Interviewer: The target is a DUF7079 domain-containing protein from Pseudomonadaceae: MNDPARESVWLALSELWLDTELDEGGRAAIAGILSISGFSVDELDAIYRLEVAPVVWSNTWVTAGVWDGFDPDWLFEACRRNQQRRHSLWHRGRCRLLRRAMTAAVEKDWRKIRAQL

The starting antibody Fv, numbered sequentially along its heavy (HC) and light (LC) chains, is: VH: QVQLVQSGAEVKKPGASVKVSCKAFGYTFTYSAIHWVRQAPGQGLEWVGWIDGRSGGTRYAQKFQGRVTMTRDTSISTAYMELSRLRSDDTAVYYCARHPLSSGRLALDYWGQGTMVTVSS VL: DIQMTQSPSSVSASVGDRVTIACQASQSVYSILNWYQQRPGKAPQLLIYKASTLQSGVPSRFSGSGSGTDFTLTINSLQPEDFATYYCQQAYLPPYTFGGGTKLEIK

This is the structural model for those sequences.
């Protein structure tokens, strides 16, 4: 079902994988949205690992990536599918196995954002 | 063109409440936050708070916590700010301003025309 | 709360002059500092974001510099339309506070 707060989180987190390097301003903008989402830091980290990263991680591995934002309708649908299967042993296992591939390029920025929450 | 249109001027007595509206045009309302900023006559700008247009999540400056409520109606692309228990020092122009969420920047790129709220006995 | 201090509070200048306005934060805001122009009776308008990046449509005579706690707005070759009040705003941590403003007046 629709979860507007989660959709705002999905959109904010997806910006970690844009083809534009984040600076302190970009991280603060993301942190600002996450801070008013109503989710705990632990739940935000789970959404990052299990719902968003598996959708958008390939953008950091292609030469013609996305730099001005993912299409929100596409992003929400893909993240919603991952949300629906976030308790699946197969999905959790895949995310654990591929965690470095999915998050390595952005993990430092995520840790800095998380520290601001 | 991006435009924010605010409700008209209000005159209130101390102790009353006021609700200011801010209708957005020319962009997808749920991809931005709305900030509220006030300016007392002859004074500088004071940040009141903000609301995420999609989630409805809010943060208020501490001095307004408990007296201000920010809401939005996504079906008509409108944000609201309600300030209760009004005092004479709440007399100010209240502005709404857009903060695009997908641009990765915290900047108020478009502002409403302002709503004068006068609190007098 | 991060306090923003602007100086001077007002300045008189002539068309063609170069004017510099300072803004100081009570703690580091990195480069997450915006500048706004407010003409009399009008809403503020964004001039500069991220300390030094001009908003679309803003003339190149405006420039911003600084990082950390100390920031500067510079206006080269003042034009008649530049006589207004200028505000800085830190956008690093809520509440996203503004400076007290600098009123630029015609001499």
């Amino acid at each position: 079902m629709n979860d507007p707060a989660r959709e705002s989180v999905w959109l904010a987190l997806s910006e970690l994988w844009l083809d534009t390097e984040l600076d302190e301003g970009g991280r603060a903008a993301i942190a600002g949205i996450l801070s008013i989402s109503g989710f705990s830091v632990d739940e935000l980290d789970a959404i990052y690992r299990l719902e968003v990263a598996p959708v958008v991680w390939s953008n950091t591995w292609v030469t013609a990536g996305v730099w001005d934002g993912f299409d929100p309708d596409w992003l929400f649908e893909a993240c919603r599918r991952n949300q629906q299967r976030r308790h699946s042993l197969w999905h959790r296992g895949r995310c654990r196995l591929l965690r470095r591939a999915m998050t390595a390029a952005v993990e430092k920025d995520w840790r800095k954002i998380r520290a601001q929450l | 063109q991006v435009q924010l249109v605010q409700s008209g001027a209000e005159v209130k007595k101390p102790g009353a409440s006021v609700k200011v509206s801010c209708k957005a045009f020319g962009y997808t309302f749920t991809y931005s936050a709305i900030h509220w900023v006030r300016q007392a006559p002859g004074q500088g700008l004071e940040w009141v708070g903000w609301i995420d247009g999609r989630s409805g999540g809010t943060r208020y400056a501490q001095k307004f916590q408990g007296r201000v409520t920010m809401t939005r109606d996504t079906s008509i692309s409108t944000a609201y700010m309600e300030l209760s228990r009004l005092r004479s020092d709440d007399t100010a122009v209240y502005y709404c301003a857009r903060h695009p969420l997908s641009s990765g920047r915290l900047a108020l790129d478009y502002w409403g025309q302002g709503t004068m709220v006068t609190v007098s006995s | 709360d991060i306090q923003m201090t602007q100086s001077p509070s007002s300045v008189s200048a002539s068309v063609g002059d170069r004017v510099t306005i300072a803004c100081q934060a009570s703690q580091s805001v990195y480069s997450i500092l915006n500048w706004y122009q407010q003409r009399p009776g009008k809403a503020p308008q964004l001039l500069i974001y991220k300390a030094s990046t001009l908003q679309s449509g803003v003339p190149s005579r405006f420039s911003g510099s600084g990082s950390g706690t100390d920031f500067t707005l510079t206006i080269n070759s003042l034009q008649p339309e530049d006589f207004a009040t200028y505000y800085c705003q830190q956008a690093y941590l809520p509440p996203y506070t503004f400076g007290g403003g600098t009123k630029l007046e015609i001499k």

All structures and outcomes here are computed predictions, not measurements.

What does HC S103→G, in CDR-H3, do?

Designer: It is predicted to stabilize the complex greatly. Serine only grazes target E15, whereas glycine hydrogen-bonds to it through the backbone. That bond seems to outweigh the one lost between HC R59 and target S35. This variant becomes the parent for further mutations.

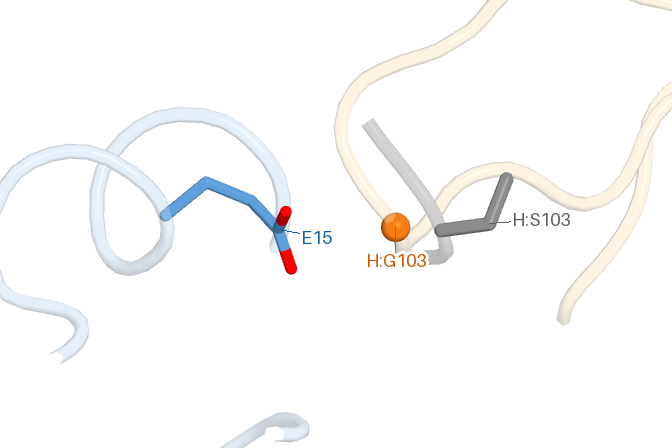
HC S103→G is shown beside target E15, with the old side chain gray, the new residue orange and the target blue. The close-ups each come from a single predicted structure, whose polar contacts are dashed; some don't hold up in repeat predictions, and the text doesn't count them.

Interviewer: And LC Y96→V, in CDR-L3?

Designer: It ranks far worse, so tyrosine stays. LC Y96 only brushes target G32, yet with valine no reliable binding pose emerges. So light a contact doesn't explain the drop; perhaps the ring supports the neighboring loops.

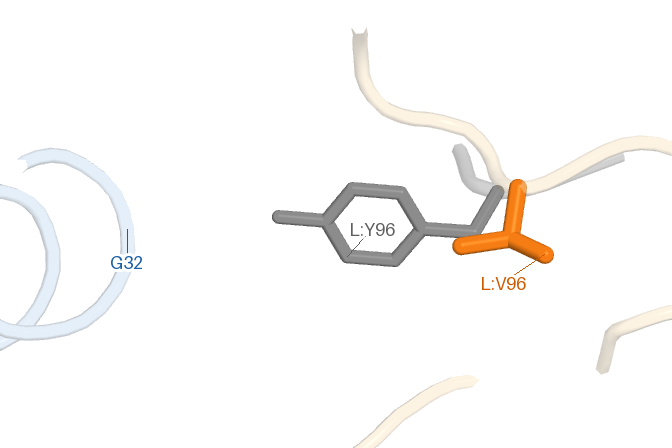
LC Y96→V is shown with target G32.

Interviewer: How does LC I32→H fare in CDR-L1?

Designer: It comes out far behind in the prediction. Isoleucine rests against target E24 and G25, while the histidine variant cannot be placed with confidence. A rigid ring may fit poorly so close to the target helix.

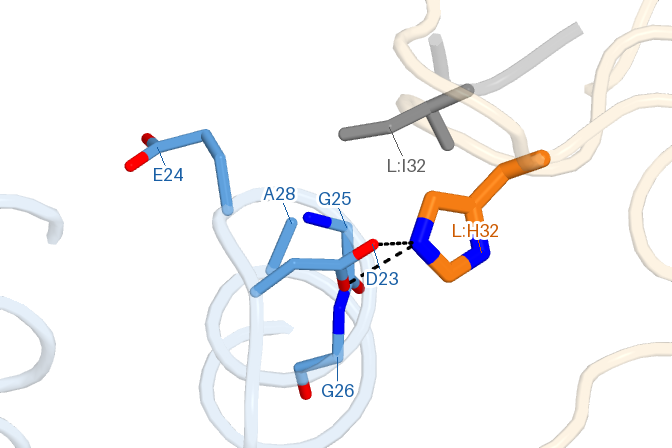
LC I32→H appears with target D23, E24, G25, G26 and A28.

Interviewer: Back in CDR-H3, what about HC S102→R?

Designer: That is computed to be favorable, and it joins the parent. Serine hardly reaches target E15. Arginine extends to a target loop, lying against G69 and P72 and hydrogen-bonding to the F70 backbone. Its length and hydrogen-bond donors probably more than repay the contact HC W50 loses with target I33.

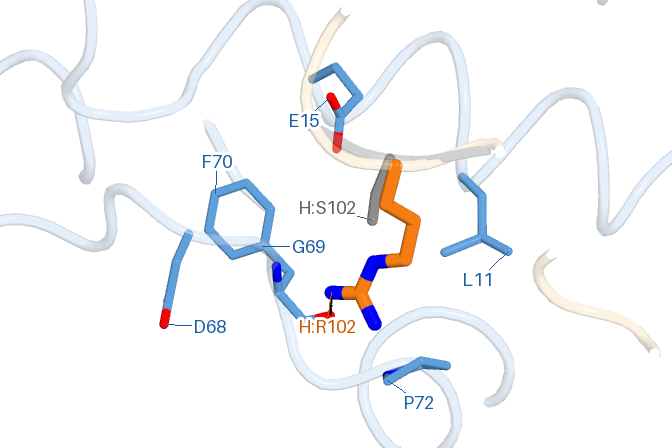
HC S102→R is drawn among target L11, E15, D68, G69, F70 and P72.

Interviewer: What happens with HC R54→K, in CDR-H2?

Designer: It ranks worse, and arginine is kept. Both residues form a salt bridge with target E7 and touch target F76, but lysine trades target P4 for S8. HC W50 also regains target I33. Since the charge is unchanged, arginine's broad, flat tip may simply fit this surface better.

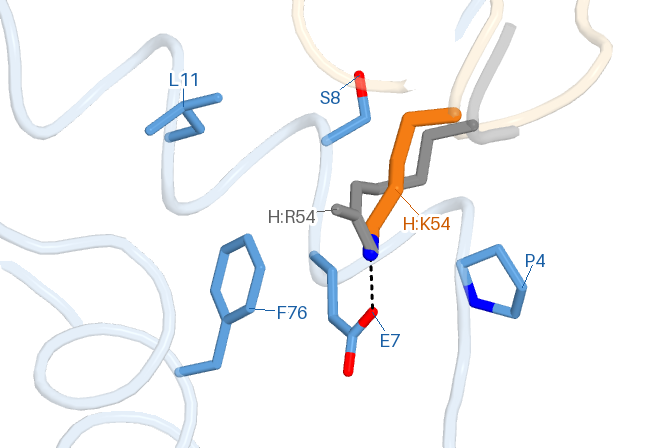
HC R54→K is shown with target P4, E7, S8, L11 and F76.

Interviewer: And HC G103→D?

Designer: It is predicted to destabilize the complex severely. The parent's glycine makes a backbone hydrogen bond to target E15, but aspartate leaves no trustworthy pose to inspect. Repulsion between its carboxylate and that glutamate is a likely cause.

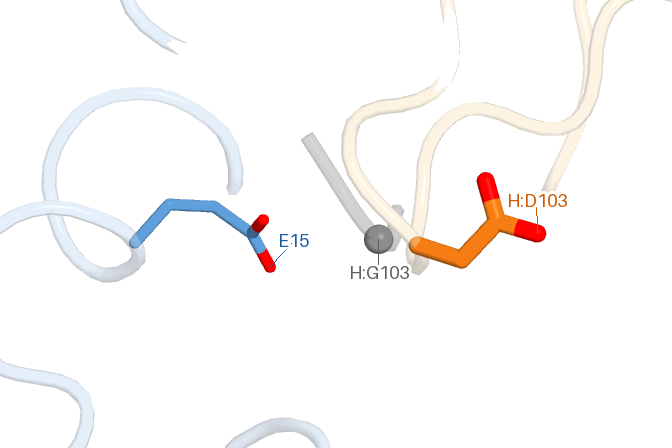
HC G103→D is laid onto the parent's pose beside target E15.

Interviewer: What about the opposite charge, HC G103→K?

Designer: It ranks about level, so glycine remains. Lysine preserves the backbone bond to target E15 and adds packing and a salt bridge with target D68. However, HC R102 loses target G69, and HC G104 loses its backbone hydrogen bond with target G26. The gains and losses appear to cancel, though there is evidently room for a long side chain.

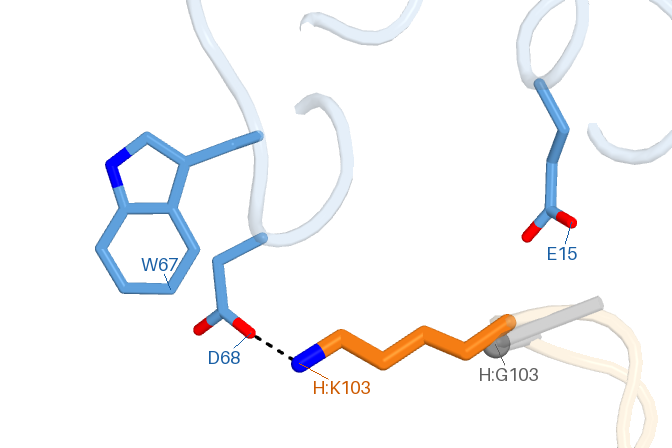
HC G103→K appears with target E15, W67 and D68.

Interviewer: Where does LC I32→N land?

Designer: Roughly even with the parent, which keeps isoleucine. Packing against target E24 and G25 gives way to glancing contacts with those residues and A28. The position seems to tolerate a compact polar side chain even when it sits loosely.

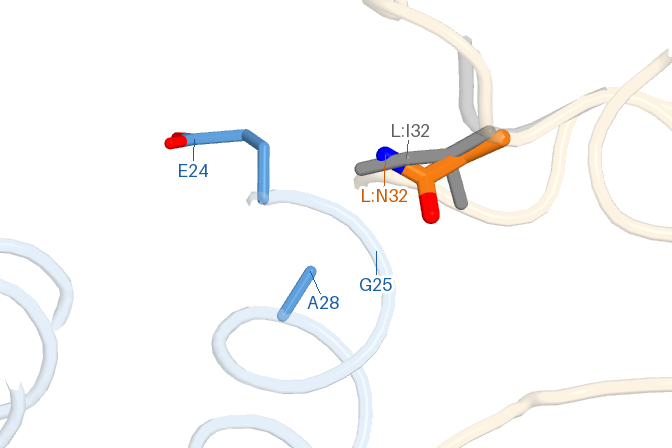
LC I32→N is drawn beside target E24, G25 and A28.

Interviewer: What does HC L106→Y do in CDR-H3?

Designer: It is computed to be unfavorable and is dropped. Leucine just skims target A29, whereas tyrosine lies against G25, G26 and A29, and HC W50 recovers target I33. But the backbone hydrogen bond between HC G104 and target G26 disappears, which may cost more than the added packing returns.

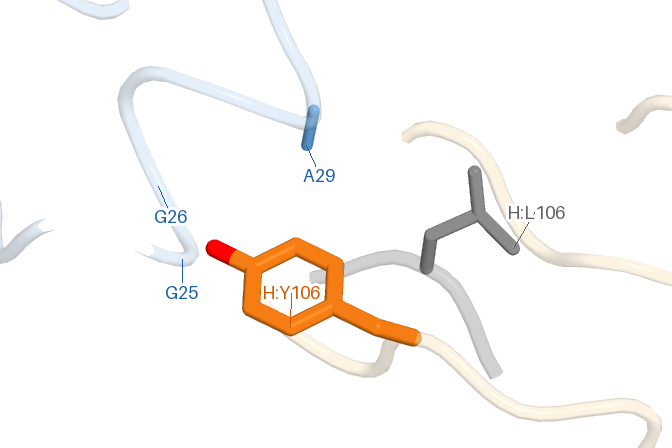
HC L106→Y is shown with target G25, G26 and A29.

Interviewer: How about LC I32→V?

Designer: It comes out ahead in the prediction and is carried forward. Valine keeps isoleucine's contacts with target E24 and G25, while LC K50 now settles against target D23 and G25. Removing one carbon while keeping the branched shape plausibly lets the neighboring loop sit closer.

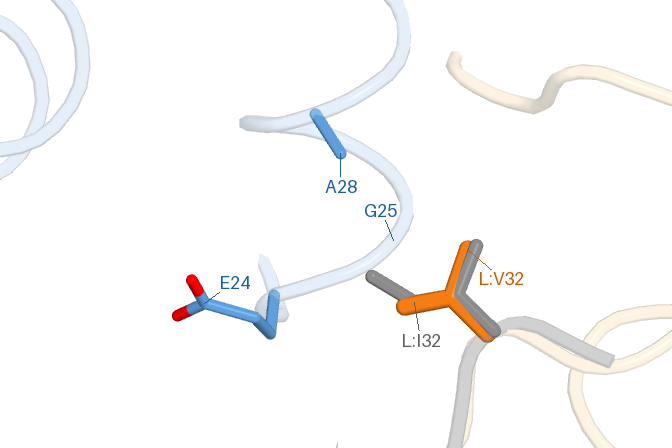
LC I32→V appears beside target E24, G25 and A28.

Interviewer: In CDR-H2, what comes of HC G57→Q?

Designer: The variant ranks far worse. Glycine makes only faint contact with target I36, and with glutamine the model finds no convincing arrangement. There may be little space for a side chain, or the loop may need a backbone shape that glycine adopts most easily.

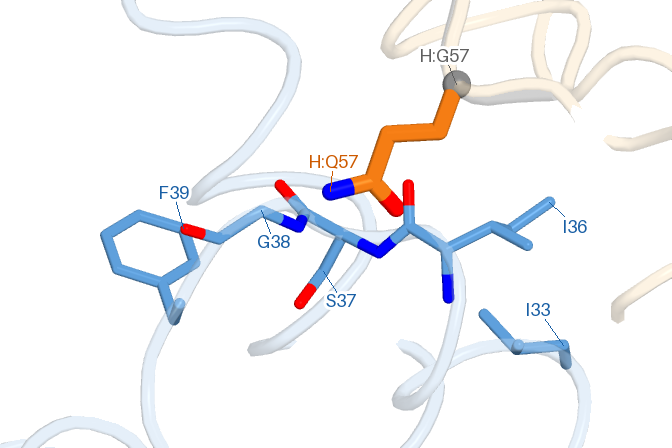
HC G57→Q is overlaid on the parent's pose near target I33, I36, S37, G38 and F39.

Interviewer: And next door, HC T58→N?

Designer: The ranking is essentially unchanged, and threonine stays. Either residue only brushes target I36, so this side chain probably contributes little to the interface.

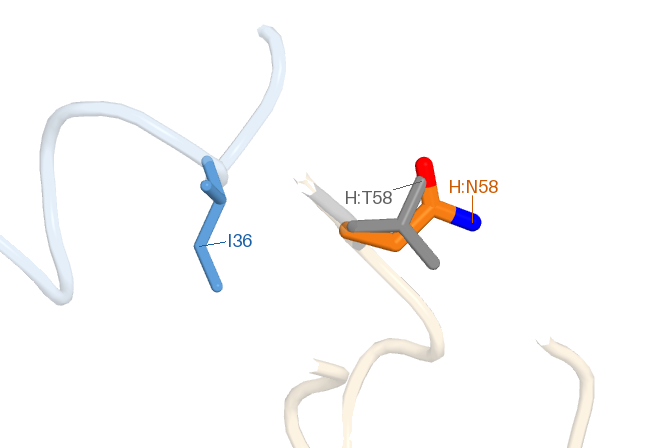
HC T58→N is drawn with target I36.

Interviewer: What is the effect of LC K50→S, in CDR-L2?

Designer: It is computed to be about neutral, and the parent retains lysine. LC K50 lies against target D23 and G25 and forms a salt bridge with D23, while serine has no consistent contact. The contacts don't explain the tie, although an exposed salt bridge often gains little over leaving both charges in water.

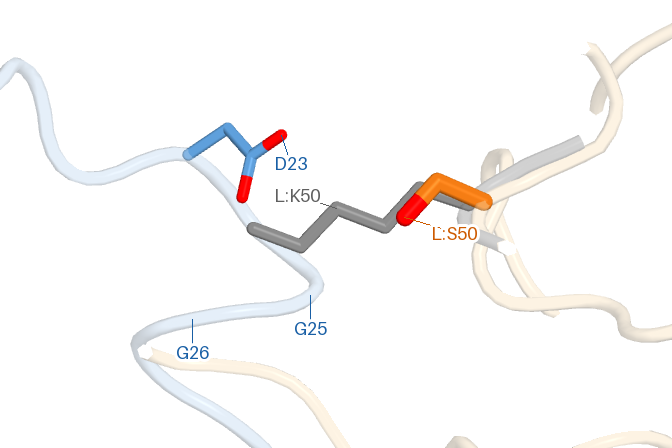
LC K50→S is shown with target D23, G25 and G26.

Interviewer: How does HC G57→E compare?

Designer: It falls far behind in the prediction. In place of glycine's light touch on target I36, there is no dependable pose. Neutral glutamine behaves the same way, which points to size or backbone shape more than charge.

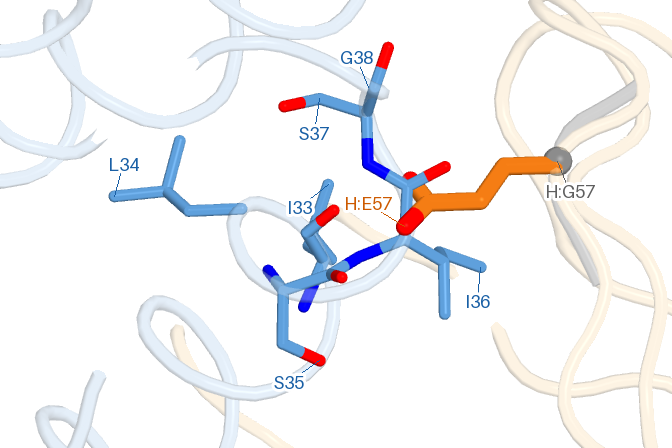
HC G57→E is laid onto the parent's pose alongside target I33 through G38.

Interviewer: And an aromatic there, HC G57→Y?

Designer: That is computed to be strongly unfavorable. Where glycine scarcely meets target I36, tyrosine covers I36, S37 and G38. HC R59 also picks up target I36, and LC V32 reaches target A28. These gains don't account for the result; the loop may be strained by losing its glycine.

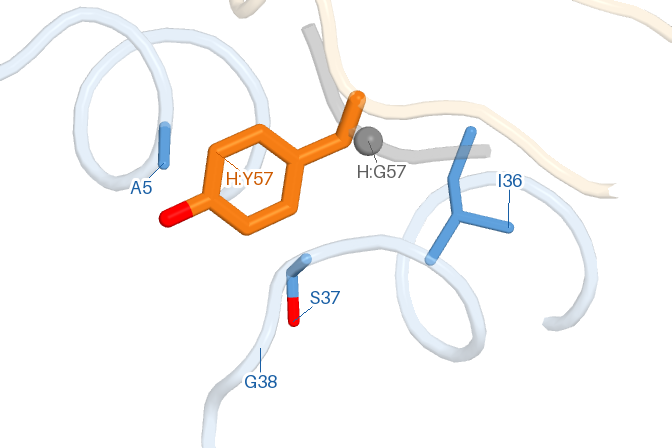
HC G57→Y appears with target A5, I36, S37 and G38.

Interviewer: What does HC L106→Y do now that the parent carries LC V32?

Designer: This time it ranks about the same, so leucine stays. Leucine's slight contact with target A29 is replaced by tyrosine packing against G25. Meanwhile LC V32 loses target E24, and LC K50 loses its packing and salt bridge with target D23. A mutation's effect can depend on its parent, though in both settings this tyrosine disturbs other contacts.

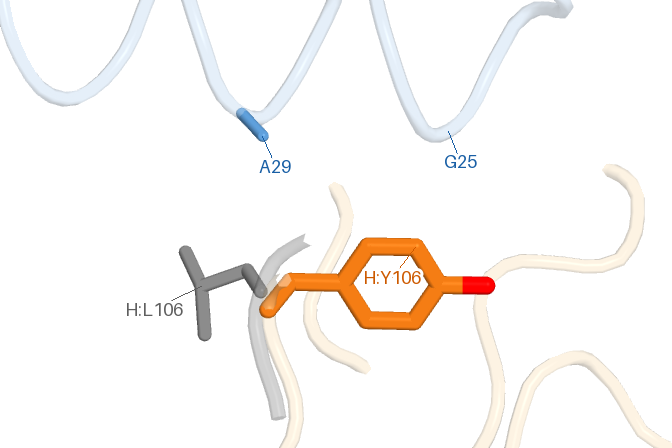
HC L106→Y is drawn beside target G25 and A29.

Interviewer: What about LC V32→Y?

Designer: It is predicted to destabilize the complex substantially. Valine sits against target E24 and G25. Tyrosine shifts to D23 and G25, hydrogen-bonding to D23 and the G26 backbone, while LC K50 loses its hold on target D23 and G25. Removing that lysine costs little, so the ring's bulk is the likelier problem, as with histidine.

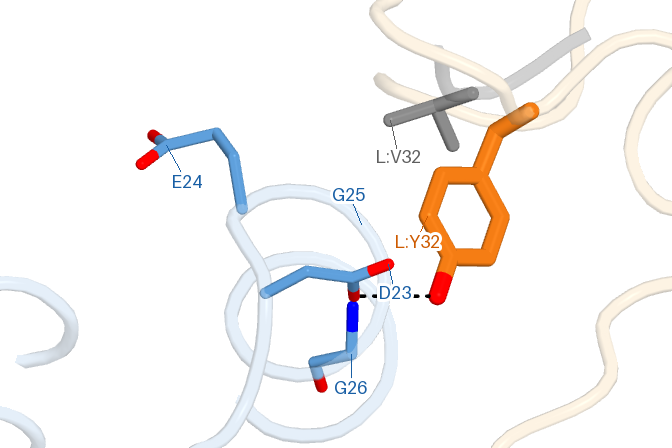
LC V32→Y is shown with target D23, E24, G25 and G26.

Interviewer: Which design ranks best overall?

Designer: The one combining HC S103→G, HC S102→R and LC I32→V. It comes out far ahead of the start, with a confidently predicted interface: VH: QVQLVQSGAEVKKPGASVKVSCKAFGYTFTYSAIHWVRQAPGQGLEWVGWIDGRSGGTRYAQKFQGRVTMTRDTSISTAYMELSRLRSDDTAVYYCARHPLRGGRLALDYWGQGTMVTVSS VL: DIQMTQSPSSVSASVGDRVTIACQASQSVYSVLNWYQQRPGKAPQLLIYKASTLQSGVPSRFSGSGSGTDFTLTINSLQPEDFATYYCQQAYLPPYTFGGGTKLEIK

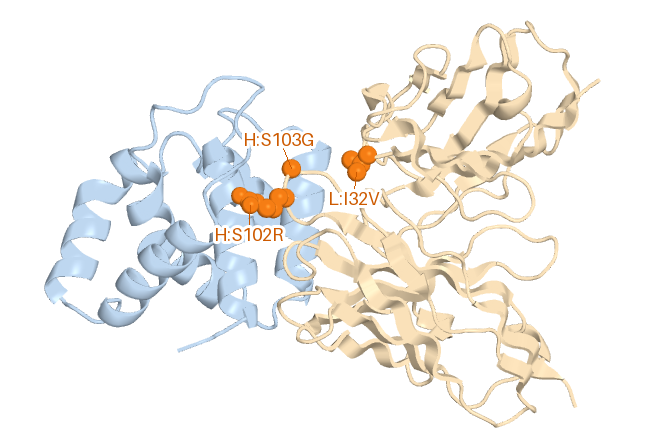
The whole final complex is shown with the target pale blue, the binder pale orange and the side chains that differ from the start as orange spheres.

Interviewer: So what does this target want from a binder?

Designer: In CDR-H3, the predictions favor a backbone hydrogen bond from HC 103 to target E15, which glycine or lysine supplies. They also favor arginine at HC 102, which in the final model bonds to the target F70 backbone and rests on L11. At HC 54, arginine is preferred over lysine against target P4, E7 and F76. LC 32 does best with a compact side chain against target E24 and G25, with valine leading.

Other modelled contacts go untested by mutation. HC W50 and L101 cover the hydrophobic patch around target I33, HC Y31 meets target P72, and HC D52 and S55 engage target S8 and A5. LC Y30 and Y92 lie against target E24.

The predictions disfavor aspartate at HC 103, rings at LC 32, and replacing HC G57 with a large residue or LC Y96 with valine. Tyrosine at HC 106 offers no gain, while HC 58 and LC 50 tolerate the substitutions tried. Overall, they favor a good fit over sheer added contact, and even a residue that hardly touches the target can be worth keeping.